The target is a bacterial HTH LysR-type domain-containing protein.

Target sequence: MNLDWYYTFLVLSKHLNYHRASEELFLTEPTLHQQIKKLEKHLQVNLFETVGRNLTLTPTGREFIPIVKKIITTYEDGIKKYN

Starting antibody Fv, with heavy (HC) and light (LC) chains each numbered sequentially: VH: QVQLQESGPGLVKPSETLSLTCTVSGGSDYSNSRRDGWIRQPPGKGLEWIGSIFSDGRTYYNPSLKSRVTISVDTSKNQFSLKMNSMTAADTAVYYCARDVGRVIWSDGDIHTIMNDYWGQGTLVTVSS VL: QSALTQPPSVSGAPGQRVAISCTGSSANIGGGSYVHWYQQLPRTAPKLLIYGNDLRASGVPDRFSGSQSGTSASLVITGLQPEDEADYFCQSYDSNINAQVFGTGTKVTVL

Here is the predicted structure of the unmutated complex.
Amino acid sequence: MNLDWYYTFLVLSKHLNYHRASEELFLTEPTLHQQIKKLEKHLQVNLFETVGRNLTLTPTGREFIPIVKKIITTYEDGIKKYN
Amino acid sequence: QVQLQESGPGLVKPSETLSLTCTVSGGSDYSNSRRDGWIRQPPGKGLEWIGSIFSDGRTYYNPSLKSRVTISVDTSKNQFSLKMNSMTAADTAVYYCARDVGRVIWSDGDIHTIMNDYWGQGTLVTVSS
Amino acid sequence: QSALTQPPSVSGAPGQRVAISCTGSSANIGGGSYVHWYQQLPRTAPKLLIYGNDLRASGVPDRFSGSQSGTSASLVITGLQPEDEADYFCQSYDSNINAQVFGTGTKVTVL
């Protein structure tokens, strides 16, 4: 498991567009897609799906957003104590 | 502090190959979210993107130059390079190397992305007999 | 055709507002690609000024702002200062040619 996958998930969730997310992260689209697929495999769920030409969050993906935000907040608050 | 420095010949004969190297020093880029590239500027003119290489090794080139351009990386030396074949007088320009880094920050309980850019000072390449 | 169009020059007195347009197409700005702005002081390398359409790079004063609408973008400088005299370039990504494209450049003159 890699914290980068959680950051990538949040950025992609914000845009629902691989191109926009890849521009922000300076990752290629294949690399960004790979990170999301690795996260989905790790969790054994689908977080995103394509409906027509549109990328959307699944119900699980929508529920995962506040969970990831809590994980990241706890991690970031924790490391602040040591800096 | 991250610093980029171009190195290579300032004079190239017509039809020869330009070879430039960009050395990155001064700090560590601890992110795999980066794009390294080459941009040129003919004297008194605008900027032209030549091509880029991402940390995953994928390269993208300006279509007008693609047939004669190669960008490569040497991670052991923290360098990336430009080769441009078949130089002509129209290729006379200042050549810049640049690095774009996407950094993710957590602020006010939310995610934000920051773009940092780093440029070399530029090197003039003149194509003349 | 692959370049973004900017006015060649704009000018203003100290303290005034100037705006620089950047006109693209549906293949780049109009297709949702971000616009970045670079400042190039005389005889120096370009430096990132605005990224992601409207975000200021580190150390950039808040008198610089960016916006995007449709196929165009704009850089606005309020409270113009003598040190703002420079060339300004917009930059975006063109999905038809899979290439970064720069604008034609705008020289800002402070009167």

All structures and binding effects here are computed predictions, not measurements.

Q: The first step puts glutamate in place of HC Met115, a CDR-H3 residue resting against target Phe26. Is this predicted to improve on the starting design?

A: No, it is a large predicted setback. Glutamate still meets target Phe26, but burying a charge against that nonpolar ring is probably costly.

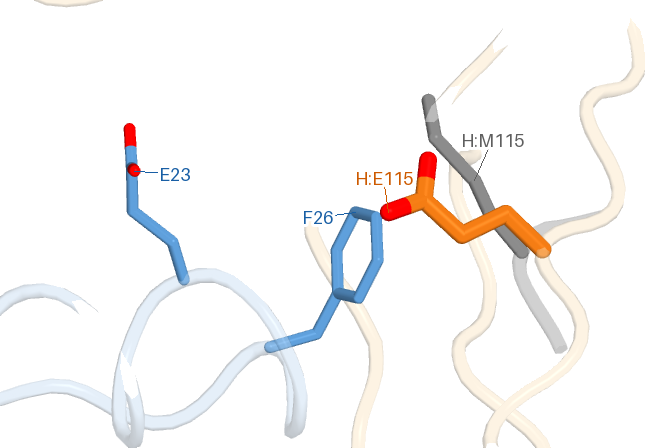
Glutamate (orange) in place of HC Met115 (gray), with target Glu23 and Phe26 (blue). Throughout, dashed lines are the polar contacts of just the one model drawn; the text counts only contacts that most of the models share.

Q: HC Asn116, in CDR-H3, has no stable contact with the target. Is predicted binding worse with aspartate in its place?

A: No, it is better, and this becomes the best design so far. Aspartate makes no stable contact either, so the contacts do not explain the gain.

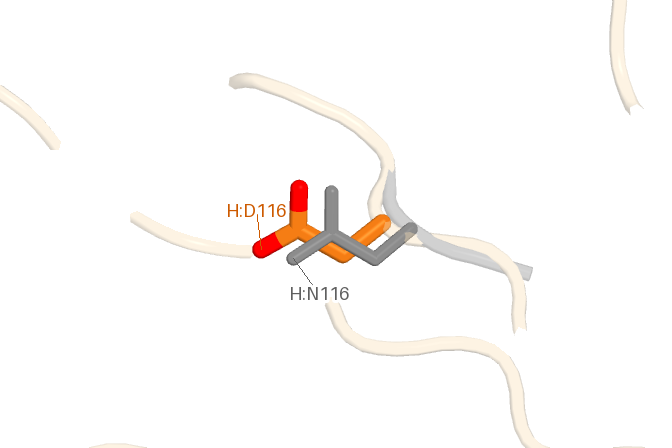
Aspartate in place of HC Asn116, with no target residue near enough to show.

Q: LC Gly32, in CDR-L1, hydrogen-bonds through its backbone to target Arg20. Should I expect phenylalanine in its place to boost binding?

A: No, expect little change, so glycine stays. The ring lies against target Asn17 and Arg20, while LC Tyr34 gains a hydrogen bond to target His15 and loses packing against target Glu24. These changes may cancel out.

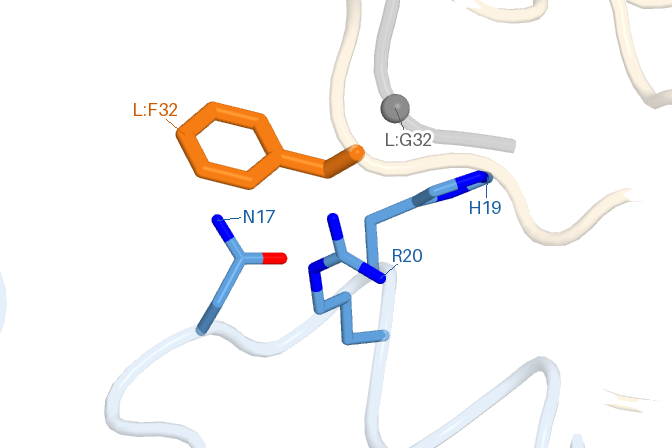
Phenylalanine in place of LC Gly32, with target Asn17, His19 and Arg20.

Q: HC Arg58, in CDR-H2, lies against target Thr28 and Pro30. Is glycine in its place predicted to improve on the best design so far?

A: No, it fares far worse. Glycine only grazes target Thr28, and the hydrogen bond from LC Ser33 to target His19 disappears. The long side chain probably supplies packing that glycine cannot.

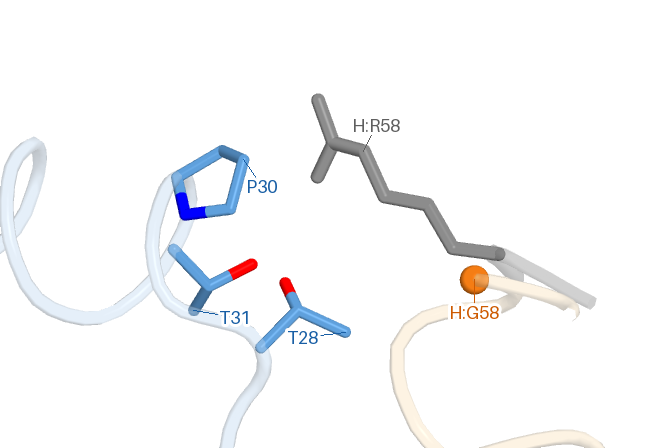
Glycine in place of HC Arg58, with target Thr28, Pro30 and Thr31.

Q: HC Tyr60, also in CDR-H2, rests on target Thr28. Does arginine in its place weaken predicted binding?

A: Yes, the design is modelled to bind worse. Arginine finds no lasting contact. Its charge or length may suit this spot poorly, perhaps because HC Arg58 is nearby.

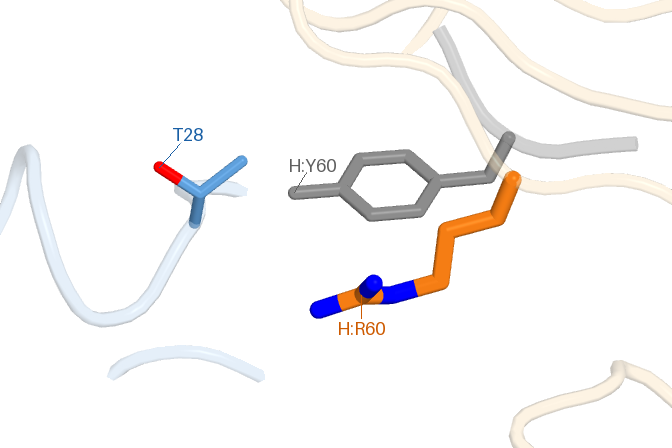
Arginine in place of HC Tyr60, with target Thr28.

Q: HC Arg35, in CDR-H1, presses against target Phe26. Should I expect a boost from tyrosine in its place?

A: No, expect a steep decline. Tyrosine also contacts target Phe26, but LC Ser33 loses its bond to target His19. The rigid ring may fit poorly among the side chains around target Phe26 and shift the antibody.

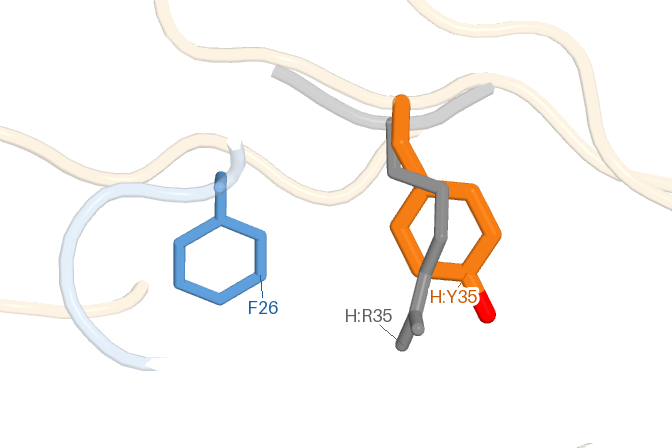
Tyrosine in place of HC Arg35, with target Phe26.

Q: HC Gly102, in CDR-H3, lightly brushes target Glu24, Leu25 and Phe26. Is asparagine in its place a predicted improvement?

A: No, the designs are roughly equal, and glycine stays. Asparagine settles against target Leu25, but HC Ile111 leaves target Val11 and LC Ser33 loses its bond to target His19. The added contact seems to bring no net benefit.

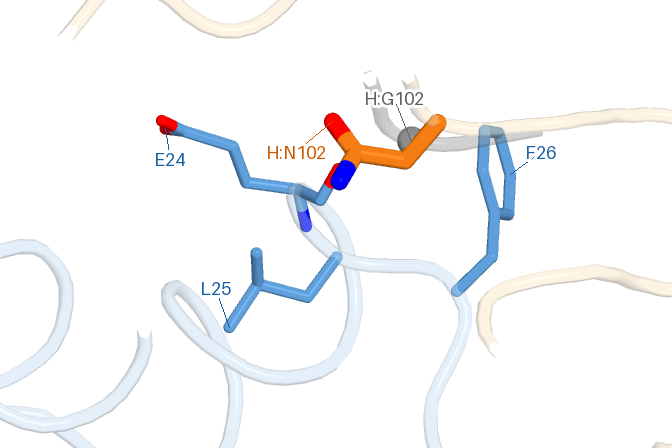
Asparagine in place of HC Gly102, with target Glu24, Leu25 and Phe26.

Q: In the best design so far, HC Ser33 of CDR-H1 only skims target Leu25, Phe26 and Leu27. Is modelled binding worse with aspartate in its place?

A: Yes, far worse. Aspartate contacts target Leu27, and the backbone hydrogen bond between HC Arg34 and target Phe26 is lost. A negative charge is probably unwelcome near these nonpolar residues and target Asp4.

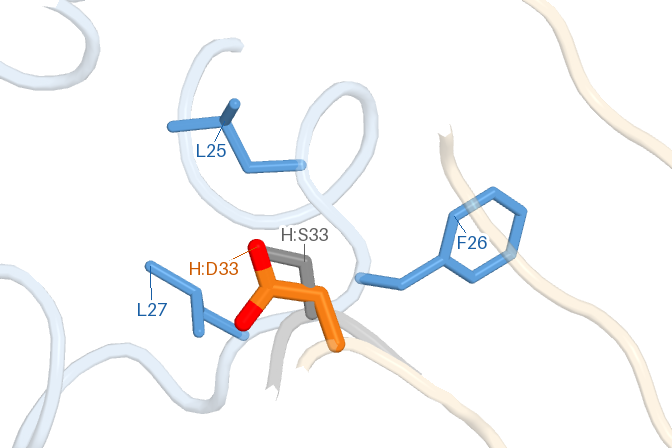
Aspartate in place of HC Ser33, with target Leu25, Phe26 and Leu27.

Q: HC Asp110, in CDR-H3, forms a salt bridge with target Lys69 in the starting model, though it now only grazes target Lys14 and Lys69. Should I expect glycine in its place to strengthen binding?

A: No, expect a decline. Glycine holds no contact, HC Trp106 loses its hydrogen bond and packing with target Thr73, and LC Ser33 loses its bond to target His19. A negative charge near the lysines may help position the loop.

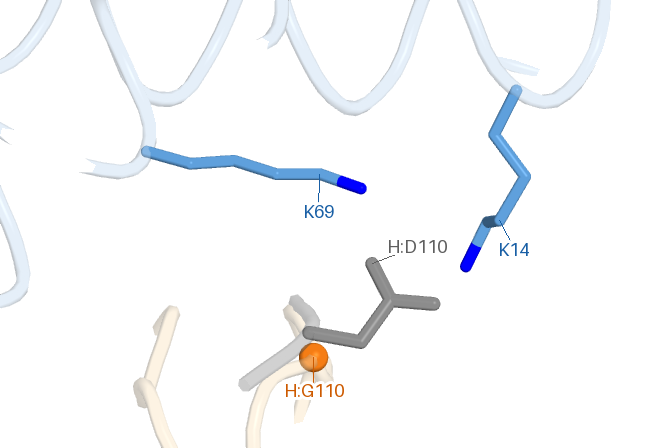
Glycine in place of HC Asp110, with target Lys14 and Lys69.

Q: This step puts arginine in place of HC Ser33, which skims target Leu25, Phe26 and Leu27. Is the substitution predicted to be an improvement?

A: Yes, and it joins HC Asp116 in the best design so far. Arginine forms a salt bridge with target Asp4 and lies along target Leu25 and Leu27. Its long stem and positive tip seem to suit this patch, which fits the poor result with aspartate.

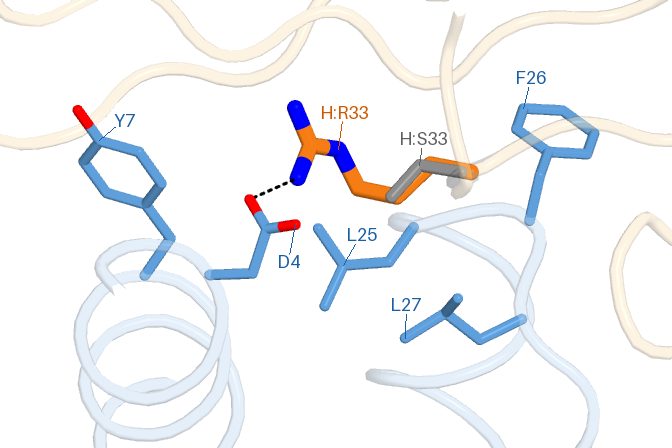
Arginine in place of HC Ser33, with target Asp4, Tyr7, Leu25, Phe26 and Leu27.

Q: HC Gly102 still brushes target Glu24, Leu25 and Phe26. Does aspartate in its place worsen predicted binding?

A: No, it is about the same, and glycine is kept. Like asparagine, aspartate reaches target Leu25, a contact that apparently adds little.

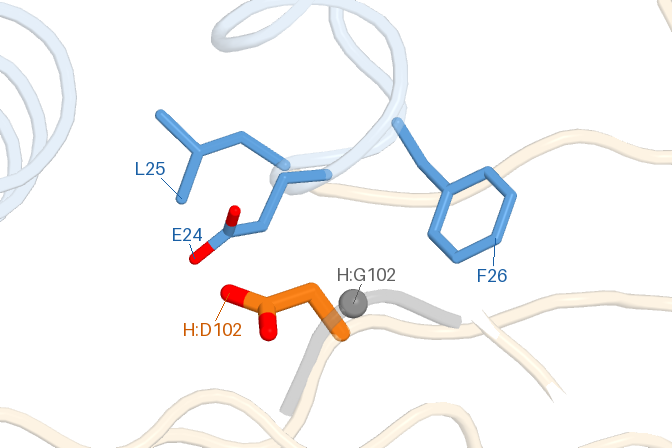
Aspartate in place of HC Gly102, with target Glu24, Leu25 and Phe26.

Q: In the best design so far, HC Asp110 forms a salt bridge with target Lys69. Should I expect tighter binding with serine in its place?

A: No, expect it to weaken. Serine has no steady partner. HC Trp106 loses packing with target Thr73, HC Arg33 leaves target Leu27, and HC Arg34 loses its backbone bond to target Phe26. Together with the glycine result, this suggests that the charge matters.

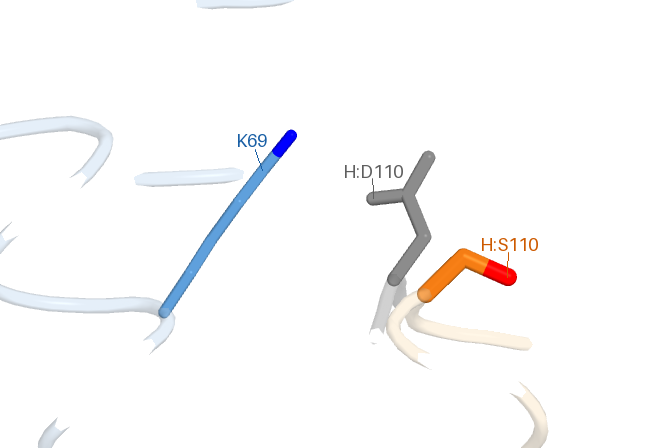
Serine in place of HC Asp110, with target Lys69.

Q: HC Arg33 pairs with target Asp4 and lies along target Leu25 and Leu27. Is the design predicted to bind worse with tyrosine in its place?

A: Yes, predicted binding falls. Tyrosine keeps the leucine contacts but cannot form the salt bridge, which is therefore likely to be part of arginine's advantage.

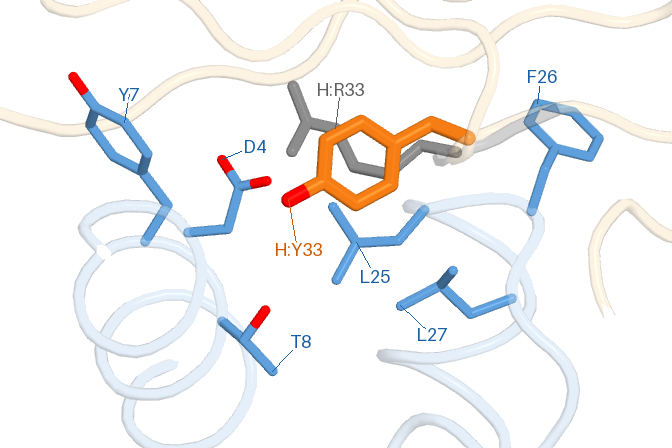
Tyrosine in place of HC Arg33, with target Asp4, Tyr7, Thr8, Leu25, Phe26 and Leu27.

Q: HC Tyr60 still rests on target Thr28. Is serine in its place predicted to beat the best design so far?

A: No, they come out about level, and tyrosine stays. Serine makes no lasting contact, so the ring's packing seems dispensable. The earlier penalty here probably comes from arginine itself.

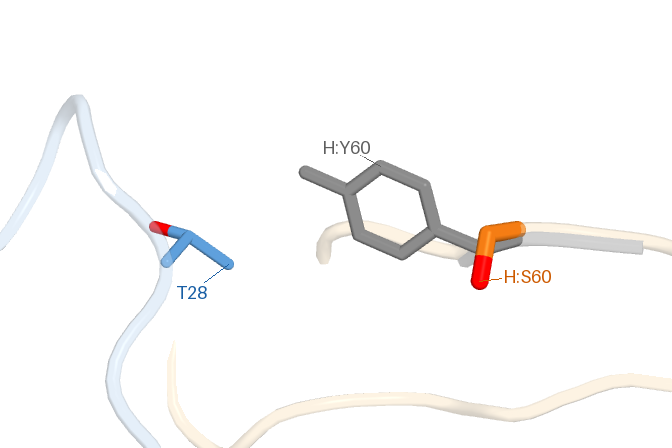
Serine in place of HC Tyr60, with target Thr28.

Q: HC Thr113, in CDR-H3, sits against target Glu24 and hydrogen-bonds to it. Should I expect histidine in its place to boost binding?

A: No, expect a sharp drop. Histidine keeps those contacts, and HC Trp106 gains packing with target Tyr7. However, HC Arg33 leaves target Leu27, HC Arg34 loses its backbone bond to target Phe26, and HC Asp110 loses its salt bridge to target Lys69. The bulkier ring probably displaces the surrounding loops.

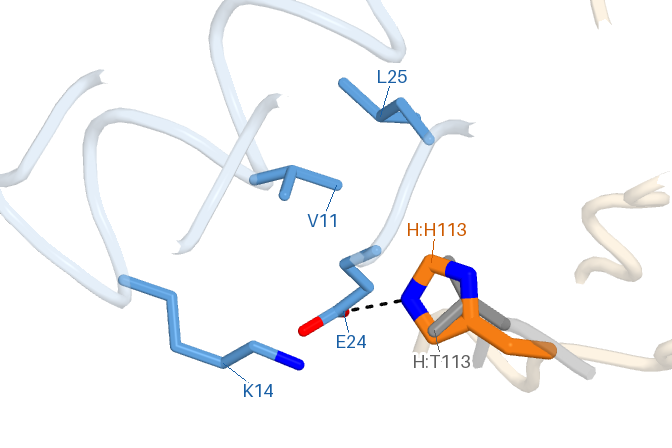
Histidine in place of HC Thr113, with target Val11, Lys14, Glu24 and Leu25.

The best design overall has aspartate in place of HC Asn116 and arginine in place of HC Ser33, and it is predicted to bind far better than the starting design.

Final sequence: VH: QVQLQESGPGLVKPSETLSLTCTVSGGSDYSNRRRDGWIRQPPGKGLEWIGSIFSDGRTYYNPSLKSRVTISVDTSKNQFSLKMNSMTAADTAVYYCARDVGRVIWSDGDIHTIMDDYWGQGTLVTVSS VL: QSALTQPPSVSGAPGQRVAISCTGSSANIGGGSYVHWYQQLPRTAPKLLIYGNDLRASGVPDRFSGSQSGTSASLVITGLQPEDEADYFCQSYDSNINAQVFGTGTKVTVL

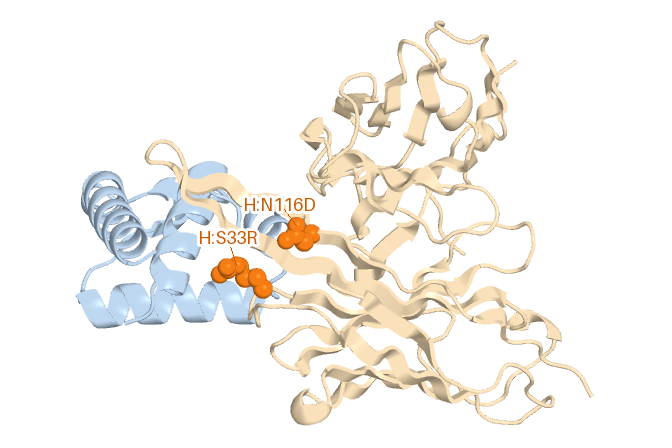
The final complex, with the target pale blue, the binder pale orange and the substituted side chains as orange spheres.

The predictions favor a binder that surrounds the target's loop from Phe26 to Thr28. HC Arg35, Phe54, Asp100 and Met115 gather around target Phe26, and HC Arg34 bonds to its backbone. HC Asp56 hydrogen-bonds to target Thr28 and Thr31, while HC Arg58 covers target Thr28 and Pro30. HC Val104, Trp106 and Ile111 and LC Ser33, Tyr34 and Tyr93 engage the target's helices, though no step tests them.

The favored side chains are a long, positive one at HC 33 to reach target Asp4, an acidic one at HC 110 for target Lys69, a compact hydrogen-bonding one at HC 113 and a nonpolar one at HC 115. Arginine is preferred at HC 35 and 58, and aspartate at HC 116. LC 32 and HC 102 tolerate the substitutions tried without benefit, and HC 60 tolerates serine. The predictions argue against negative charge at HC 33 or 115, rings at HC 33, 35 or 113, arginine at HC 60, and trimming the side chain at HC 58 or 110.